User: The target is a cytochrome c domain-containing protein from Opitutaceae: MSTSRLLAISLLSAFGLLTGCSKSAESPRASAAPSAPTADLANGKAVFERVCAACHQPTGLGLPGTFPPLAGSEILTRGDGSTVVRIVLHGLQGPITVGGNTFNSVMPPQGPMLKDNEISDAISYARSSWGNRASAVSEATVRTLRATVKRDGMWTWPELDKETGGK

The starting design is a 68-residue minibinder: DAEEAIELYFEFNMSFLRALERLLREIRRAGGDDKELLEAEREFVQGFMKTRQEMVKEIMKLRREEDQ

The predicted pose of the binder on its target:
């Protein structure tokens, strides 16, 4: 309601300018995002270097016996990337095998420190780096998994493998 | 506060590789062999992992306190 309505009433004893309270006809917002997942790989590289590269190295080769490689990693490049989103959000502990080698280090959760777009961009960067050729991960995928996966502890590989259907 | 702790966490992670390279370079300059370099790397990485994990725990604690 504008102050102009009050003045118009006071000056004109007969007017039909008040067509009622018009509300903005706001079109329903459609989530009309492109169907193919996209990510900001420049931001992904920056986030990866800020957080992930300390362990996995800028080369994605990790440290032998300590930190698993991301270059050529079946876990990283698996499916649509939702497995690695779960790992990044909540962490991973206990033994895993990558490239025929066993690692038994702790990867602490990053979800408390990183926004959904930062996680999606960093994962997408890694999934397309060092010879990896896997699809991008959308911010929406990260947002959904953060909202729907409820846990207080880090994943173990058997739990995560079962959660993602064994494949 | 949590945001300040998160910025320190990022700075800690970003500084790790440079600090490790500096340590190993100083050991080589002092005449260290490959065995000494590997042992120093292992100890430095172990300390980094422990500190990083402690920082994550503190951030999670601060976030819970701020949500209350």
């Amino acid at each position: 309601m504008s102050t102009s309505r009050l003045l118009a009433i006071s000056l004109l004893s007969a007017f039909g300018l008040l067509t009622g309270c018009s509300k903005s006809a706001e079109s329903p917002r459609a989530s009309a995002a492109p169907s193919a997942p996209t990510a900001d790989l420049a931001n992904g590289k920056a986030v990866f270097e800020r957080v992930c590269a300390a362990c996995h190295q800028p080369t994605g080769l990790g440290l032998p016996g300590t930190f698993p490689p991301l270059a050529g990693s079946e876990i990283l490049t698996r499916g649509d990337g939702s497995t690695v989103v779960r790992i990044v959000l909540h962490g991973l502990q206990g033994p895993i095998t990558v490239g025929g080698n066993t690692f038994n280090s702790v990867m602490p959760p990053q979800g408390p420190m990183l926004k959904d777009n930062e996680i999606s961009d960093a994962i997408s960067y890694a999934r397309s780096s060092w010879g990896n050729r896997a699809s991008a991960v959308s911010e929406a995928t990260v947002r959904t998994l953060r909202a729907t996966v409820k846990r207080d502890g880090m994943w173990t590989w058997p739990e995560l493998d079962k959660e993602t259907g064994g494949k | 506060d949590a945001e300040e702790a998160i910025e320190l966490y990022f700075e800690f992670n970003m500084s790790f590789l440079r600090a490790l390279e500096r340590l190993l370079r100083e050991i080589r300059r002092a005449g260290g062999d490959d065995k000494e370099l590997l042992e120093a790397e292992r100890e430095f990485v172990q300390g980094f992992m422990k500190t990083r994990q402690e920082m994550v725990k503190e951030i999670m604690k601060l976030r819970r306190e701020e949500d209350q």

Where do they meet?

Advisor: Two binder helices cover a largely nonpolar site. The target's helices contribute Arg50, Val51, Ala54, Pro112 and Met113, and its loops add Pro58, Phe67, Pro108, Pro109, Gln110 and Leu114. All structures and binding outcomes here are computed predictions, not measurements. Mutations are always in the binder, and each mutant is compared with the template, the best design so far.

User: What happens with Leu17 to Asp and Val45 to Asp?

Advisor: Leu17 rests on the target's Pro58, and Val45 on its Phe67. The modelled interaction gets much weaker, leaving no reliable pose. Burying carboxylates against nonpolar rings probably costs too much lost hydration.

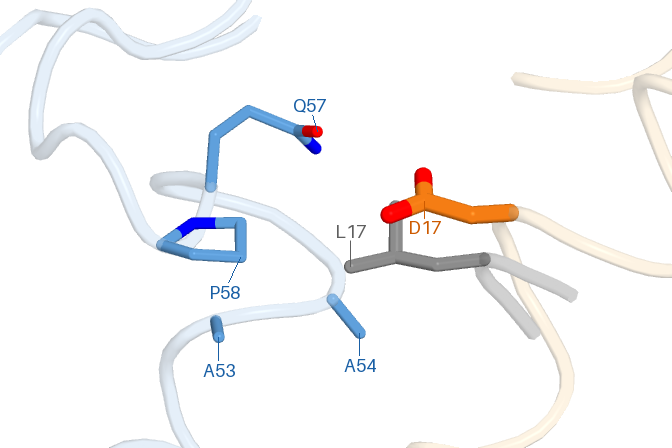
Leu17 to Asp near the target's Ala54 and Pro58, with the old side chain gray, the new one orange and target residues blue. Here and below, any dashes link polar atoms that lie close in one sampled model; the text counts only contacts that most of the models share.

User: And Met49 to Arg with Gln53 to Arg?

Advisor: Met49 lies against the target's Phe67, while Gln53 grazes its Val106. This mutant is far weaker in the model and has no dependable placement. Two positive charges may suit these nonpolar loop residues poorly.

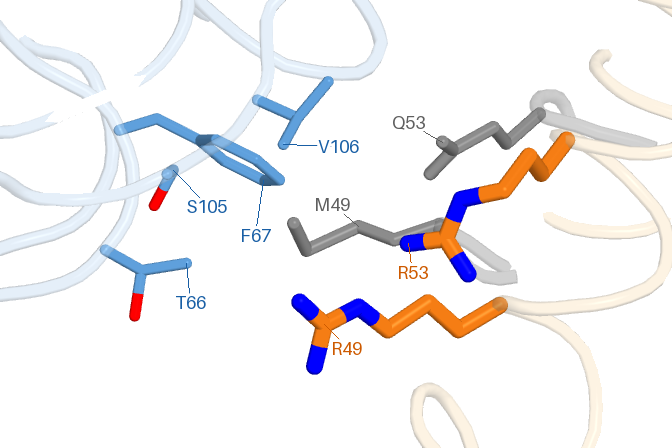
Met49 to Arg and Gln53 to Arg, overlaid on the template pose near the target's Phe67 and Val106.

User: How about Tyr9 to Arg and Arg63 to Asn?

Advisor: Tyr9 hydrogen-bonds to the target's Gln110 and touches its Met113; Arg63 hydrogen-bonds to the target backbone at Pro112. Predicted binding weakens sharply, and the pose becomes uncertain. Arginine lacks tyrosine's ring, and asparagine may be too short to reach that backbone.

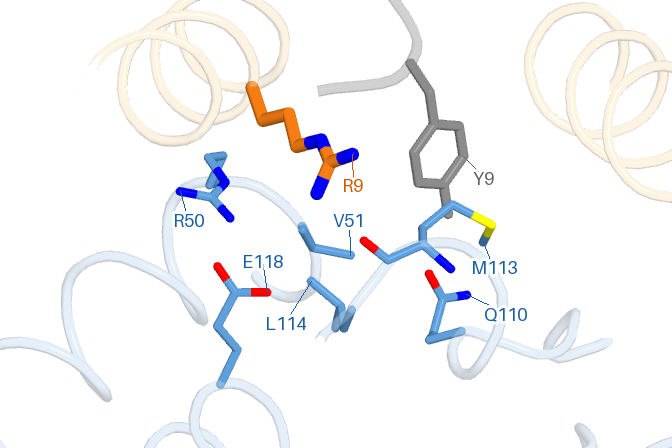
Tyr9 to Arg, overlaid on the template pose near the target's Gln110 and Met113.

User: What about Phe16 to Thr with Leu17 to Met?

Advisor: Phe16 covers the target's Ala54, and Leu17 its Pro58. The result is a much weaker modelled interaction with no settled arrangement. Methionine stays nonpolar, so losing the ring is the likelier cause, though the pairing leaves that open.

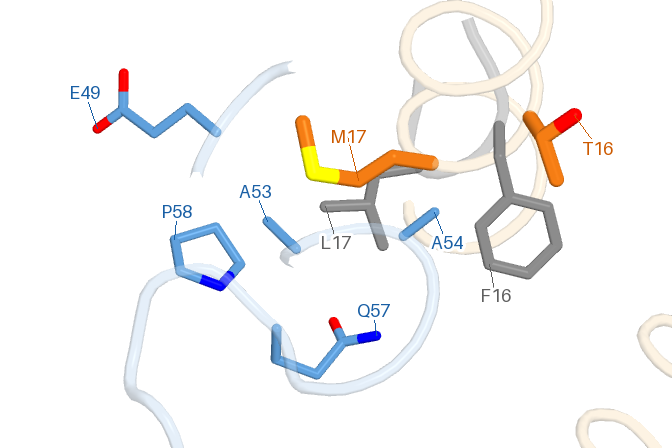
Phe16 to Thr and Leu17 to Met near the target's Ala54 and Pro58.

User: Suppose Leu17 goes to Ile and Ile59 to Glu?

Advisor: They contact the target's Pro58 and Met113, respectively. The computed interaction becomes far weaker, without a credible pose. Glutamate plausibly fits badly against methionine, and isoleucine's branching could also matter.

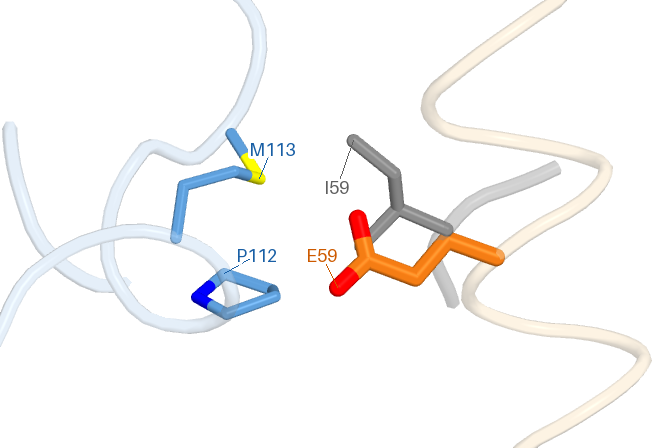
Ile59 to Glu, overlaid on the template pose near the target's Pro112 and Met113.

User: And Met14 to Lys with Ile59 to Arg?

Advisor: Met14 lies along the target's Arg50, and Ile59 against its Met113. Modelled binding gets much weaker, and no clear pose emerges. Lysine may repel Arg50, while arginine brings charge to a nonpolar contact.

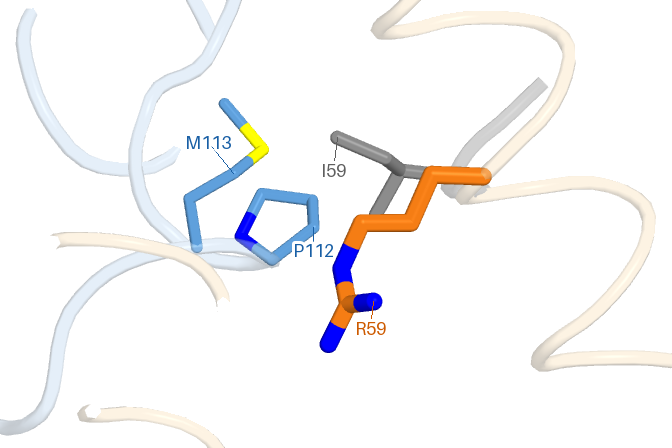
Ile59 to Arg, overlaid on the template pose near the target's Pro112 and Met113.

User: What do Val56 to Ala and Arg63 to Lys do?

Advisor: Val56 nestles among the target's Pro108, Pro109 and Met113, and Arg63 bonds to its Pro112 backbone. The modelled interaction gets weaker. Lys63 keeps the hydrogen bond, but Ala56 reaches only Met113, which the binder's Phe10 no longer touches. Despite new contacts elsewhere, alanine probably leaves the space by the prolines underfilled.

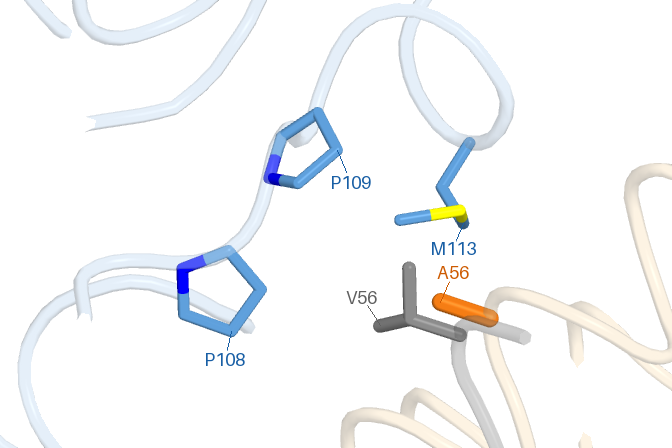
Val56 to Ala near the target's Pro108, Pro109 and Met113.

User: How about Met14 to Glu with Arg52 to Lys?

Advisor: Met14 contacts the target's Arg50, and Arg52 only brushes its Val51, Cys55, Pro108 and Gln110. The modelled interaction gets stronger, making this the template. Glu14 still lies along Arg50 and adds a salt bridge. Lys52 and the binder's Met49 settle against Pro108, and its Arg63 against Pro112. Either the charge pairing or the closer packing could be responsible.

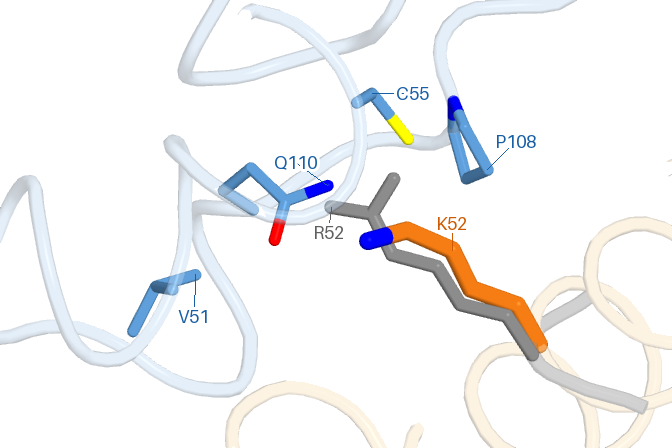
Arg52 to Lys near the target's Val51, Cys55, Pro108 and Gln110.

User: What about Phe10 to Thr and Val45 to Asn?

Advisor: Phe10 sits among the target's Arg50, Val51, Met113 and Leu114, and Val45 meets its Phe67. The prediction is a far weaker interaction with no trustworthy pose. Small polar side chains probably cannot replace the nonpolar surface lost at both spots.

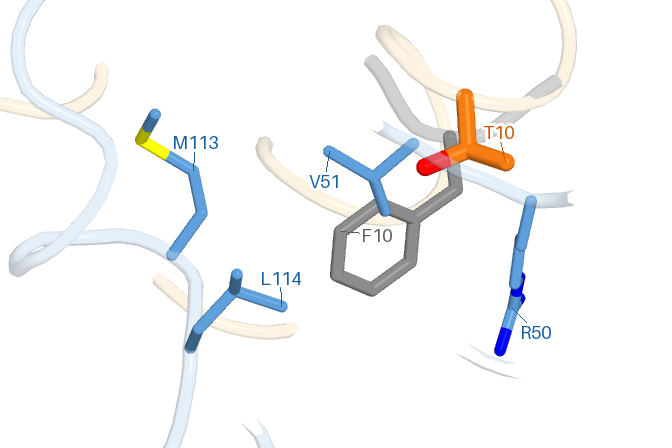
Phe10 to Thr, overlaid on the template pose near the target's Arg50, Val51, Met113 and Leu114.

User: And Phe16 to Tyr with Ile59 to Leu?

Advisor: Phe16 touches the target's Ala54, and Ile59 its Met113. Predicted binding gets much weaker, with the placement unresolved. The contacts do not explain so large an effect, though an added hydroxyl or shifted branch might upset a close fit.

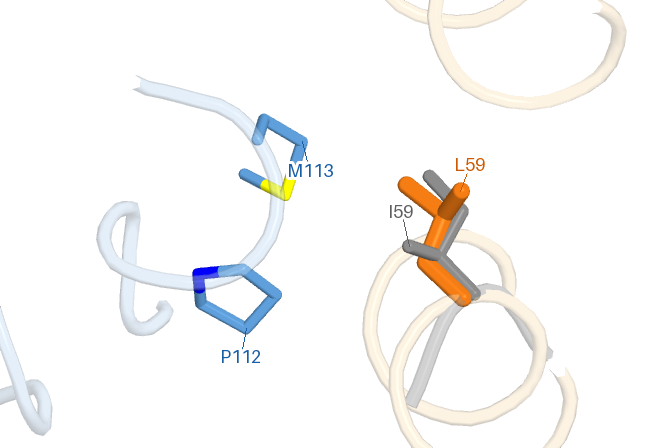
Ile59 to Leu near the target's Pro112 and Met113.

User: What happens with Leu17 to Arg and Ile59 to Val?

Advisor: The template's residues meet the target's Pro58 and Met113, respectively. The modelled interaction is about unchanged, so the template stays. Arg17 still lies on Pro58, perhaps through its hydrocarbon stem. Val59, branched like isoleucine, touches Pro112 and Met113. The target's Pro108 trades contact with the binder's Val56 for its Gln53.

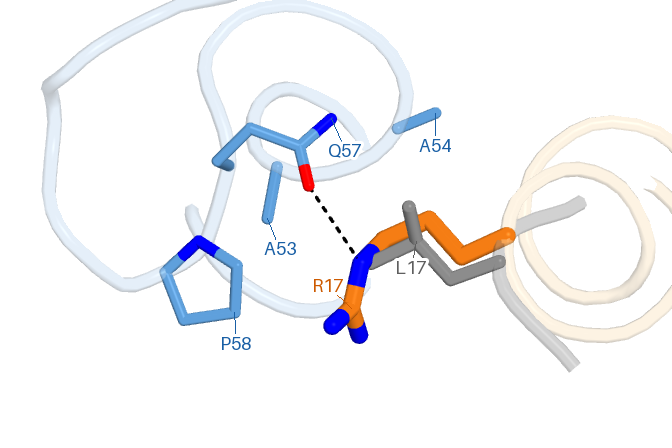
Leu17 to Arg near the target's Ala54 and Pro58.

User: How about Ala5 to Lys and Glu14 to Met?

Advisor: Ala5 has no steady target contact, while Glu14 packs and forms a salt bridge with the target's Arg50. This pair strengthens the modelled interaction and becomes the template. Lys5 makes no lasting contact, Met14 lies along Arg50 without the bridge, and the binder's Arg63 loses its packing on Pro112. These contacts do not explain the gain, but the bridge appears dispensable.

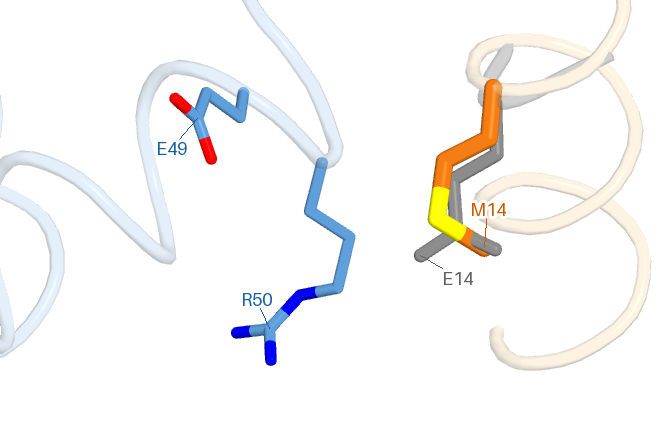
Glu14 to Met near the target's Glu49 and Arg50.

User: And Glu21 to Gln with Phe44 to Leu?

Advisor: Neither residue touches the target consistently. The computed interaction gets far weaker, and no pose is convincing. Direct contacts offer no explanation; Phe44 might help hold the binder's helices in place.

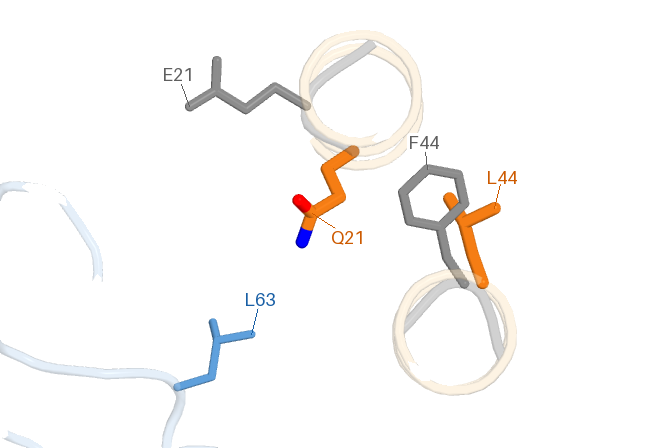
Glu21 to Gln and Phe44 to Leu, overlaid on the template pose near the target's Leu63.

User: Suppose Tyr9 goes to Glu and Phe10 to Leu?

Advisor: Tyr9 engages the target's Gln110 and Met113, and Phe10 its Arg50, Val51, Met113 and Leu114. A much weaker interaction is predicted, with no definite pose. Removing both rings probably leaves Met113 and its neighbours poorly covered.

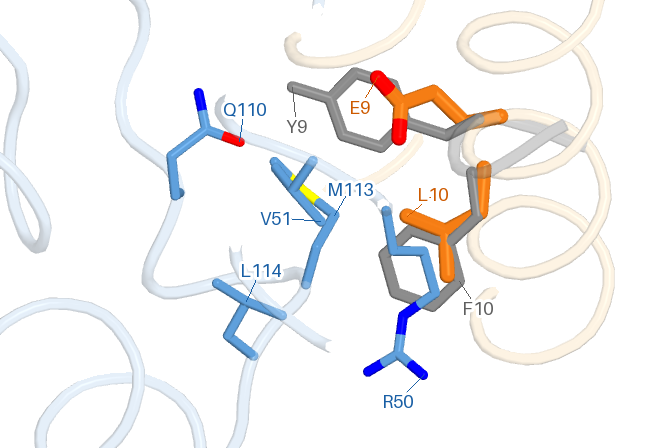
Tyr9 to Glu and Phe10 to Leu, overlaid on the template pose near the target's Val51, Gln110 and Met113.

User: What about Phe10 to Arg with Ile59 to Val?

Advisor: Both touch the target's Met113, and Phe10 also its Arg50, Val51 and Leu114. The modelled interaction weakens greatly, leaving the pose in doubt. Val59 is tolerated in an earlier mutant, so suspicion falls on Arg10, a positive charge in a nonpolar hollow beside Arg50.

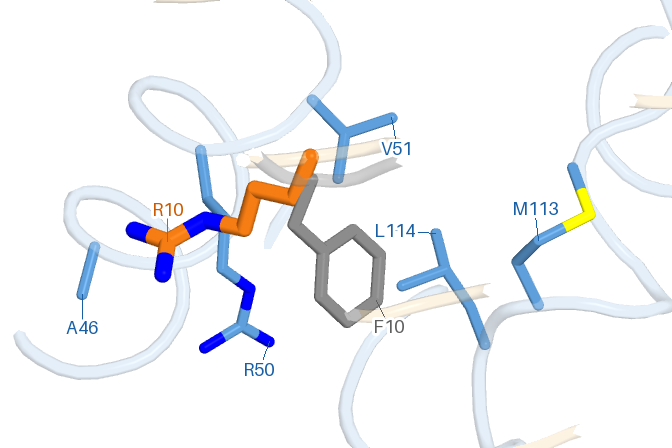
Phe10 to Arg, overlaid on the template pose near the target's Arg50, Val51, Met113 and Leu114.

User: And Ile6 to Val with Val56 to Thr?

Advisor: Both contact the target's Met113, and Val56 also its Pro108 and Pro109. In the model, binding gets weaker. Val6 retains Met113 and the binder's Ile59 gains Pro112, but Thr56 keeps only Pro109. Threonine matches valine's shape, so its hydroxyl may be the difficulty.

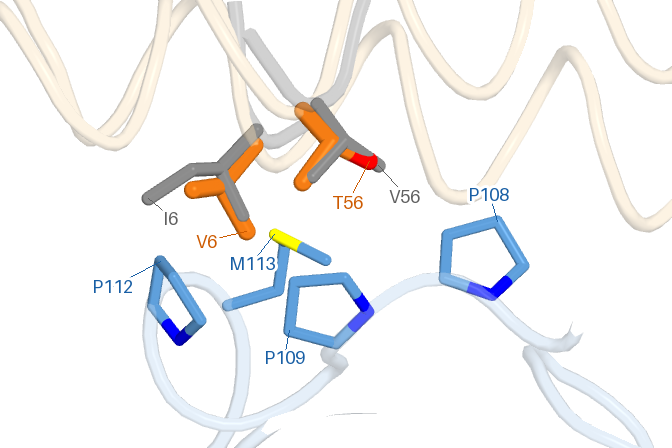
Ile6 to Val and Val56 to Thr near the target's Pro108, Pro109 and Met113.

User: What do Asn13 to Trp and Val45 to Ala do?

Advisor: Asn13 skims the target's Arg50, Val51 and Ala54, while Val45 leans on its Phe67. The modelled interaction gets much weaker, with no assured placement. Tryptophan may crowd the target's helix, and alanine may fall short of Phe67.

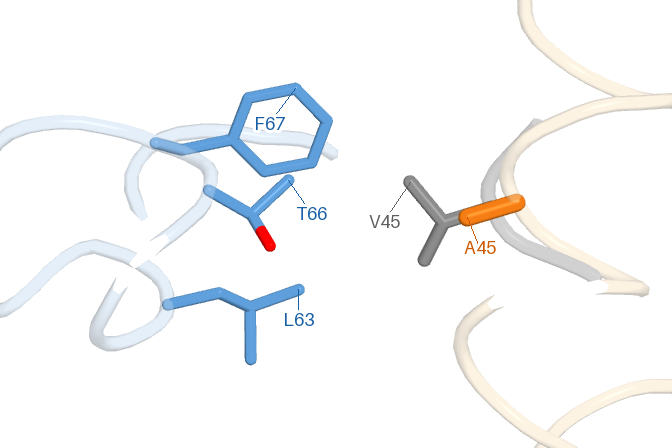
Val45 to Ala, overlaid on the template pose near the target's Leu63, Thr66 and Phe67.

User: How about Glu26 to Met and Met49 to Lys?

Advisor: Glu26 has no regular target partner, whereas Met49 now spans the target's Phe67 and Pro108. Predicted binding becomes far weaker, and the pose is unreliable. As with arginine here, charge between nonpolar rings is the likely problem, though neither mutation appears alone.

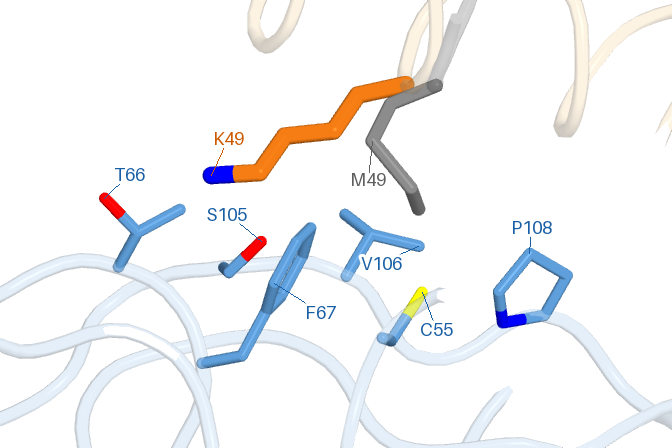
Met49 to Lys, overlaid on the template pose near the target's Phe67, Val106 and Pro108.

User: And Lys35 to Pro with Glu41 to Gln?

Advisor: Lys35 makes no steady target contact, and Glu41 just grazes the target's Leu63. The modelled interaction gets stronger, and both mutations join the template. Neither position gains a contact, but the binder's Asn13, Leu17 and Leu24 now rest on the target's Ala54, Ala53 and Leu63, respectively. The effect may be indirect, with proline stiffening the start of the second helix or the lost charge easing the approach to Leu63.

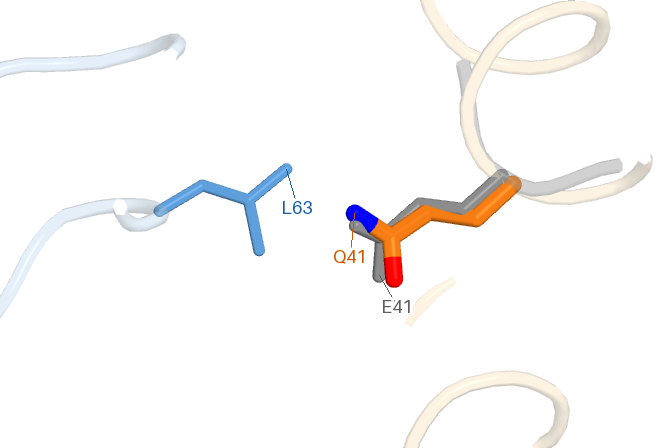
Glu41 to Gln near the target's Leu63.

User: Which design is best overall?

Advisor: The current template, whose modelled interaction is far stronger than the starting design's, with a confidently predicted interface. It carries Ala5 to Lys, Lys35 to Pro, Glu41 to Gln and Arg52 to Lys, with methionine restored at position 14.

Its sequence is: DAEEKIELYFEFNMSFLRALERLLREIRRAGGDDPELLEAQREFVQGFMKTKQEMVKEIMKLRREEDQ

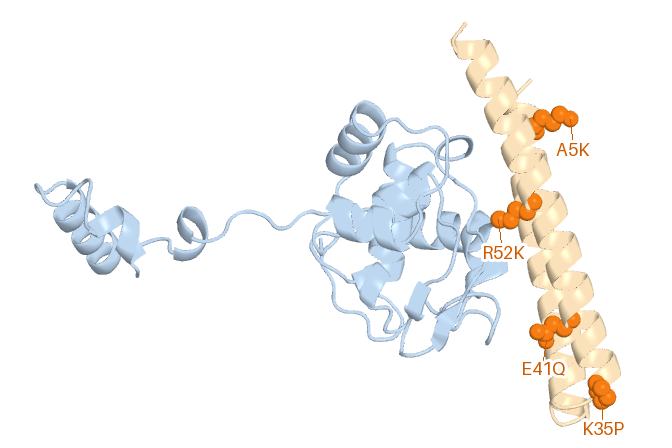
The final complex, with the target pale blue, the binder pale orange and side chains that differ from the start as orange spheres.

User: What does this target want from a binder?

Advisor: The predictions favor close nonpolar packing, though paired mutations make each position's preference an inference. Around the target's Met113, they favor aromatic Tyr9 and Phe10, valine at 56, and isoleucine or valine at 59. The binder's Phe16 covers Ala54, its Val45 and Met49 cover Phe67, and its Met49 and Lys52 meet Pro108. Hydrogen bonds run from the binder's Tyr9 to Gln110 and from its Arg63 to the Pro112 backbone.

The edges seem more accommodating: binder position 14 takes methionine or glutamate beside Arg50, and 17 takes leucine or arginine over Pro58. The predictions argue against charge at 9, 10, 45, 49 and 59, smaller or polar residues at 56, and great bulk at 13. They also suggest caution with mild swaps at 16 and 59, and with residues such as Phe44 that may support the interface without touching the target.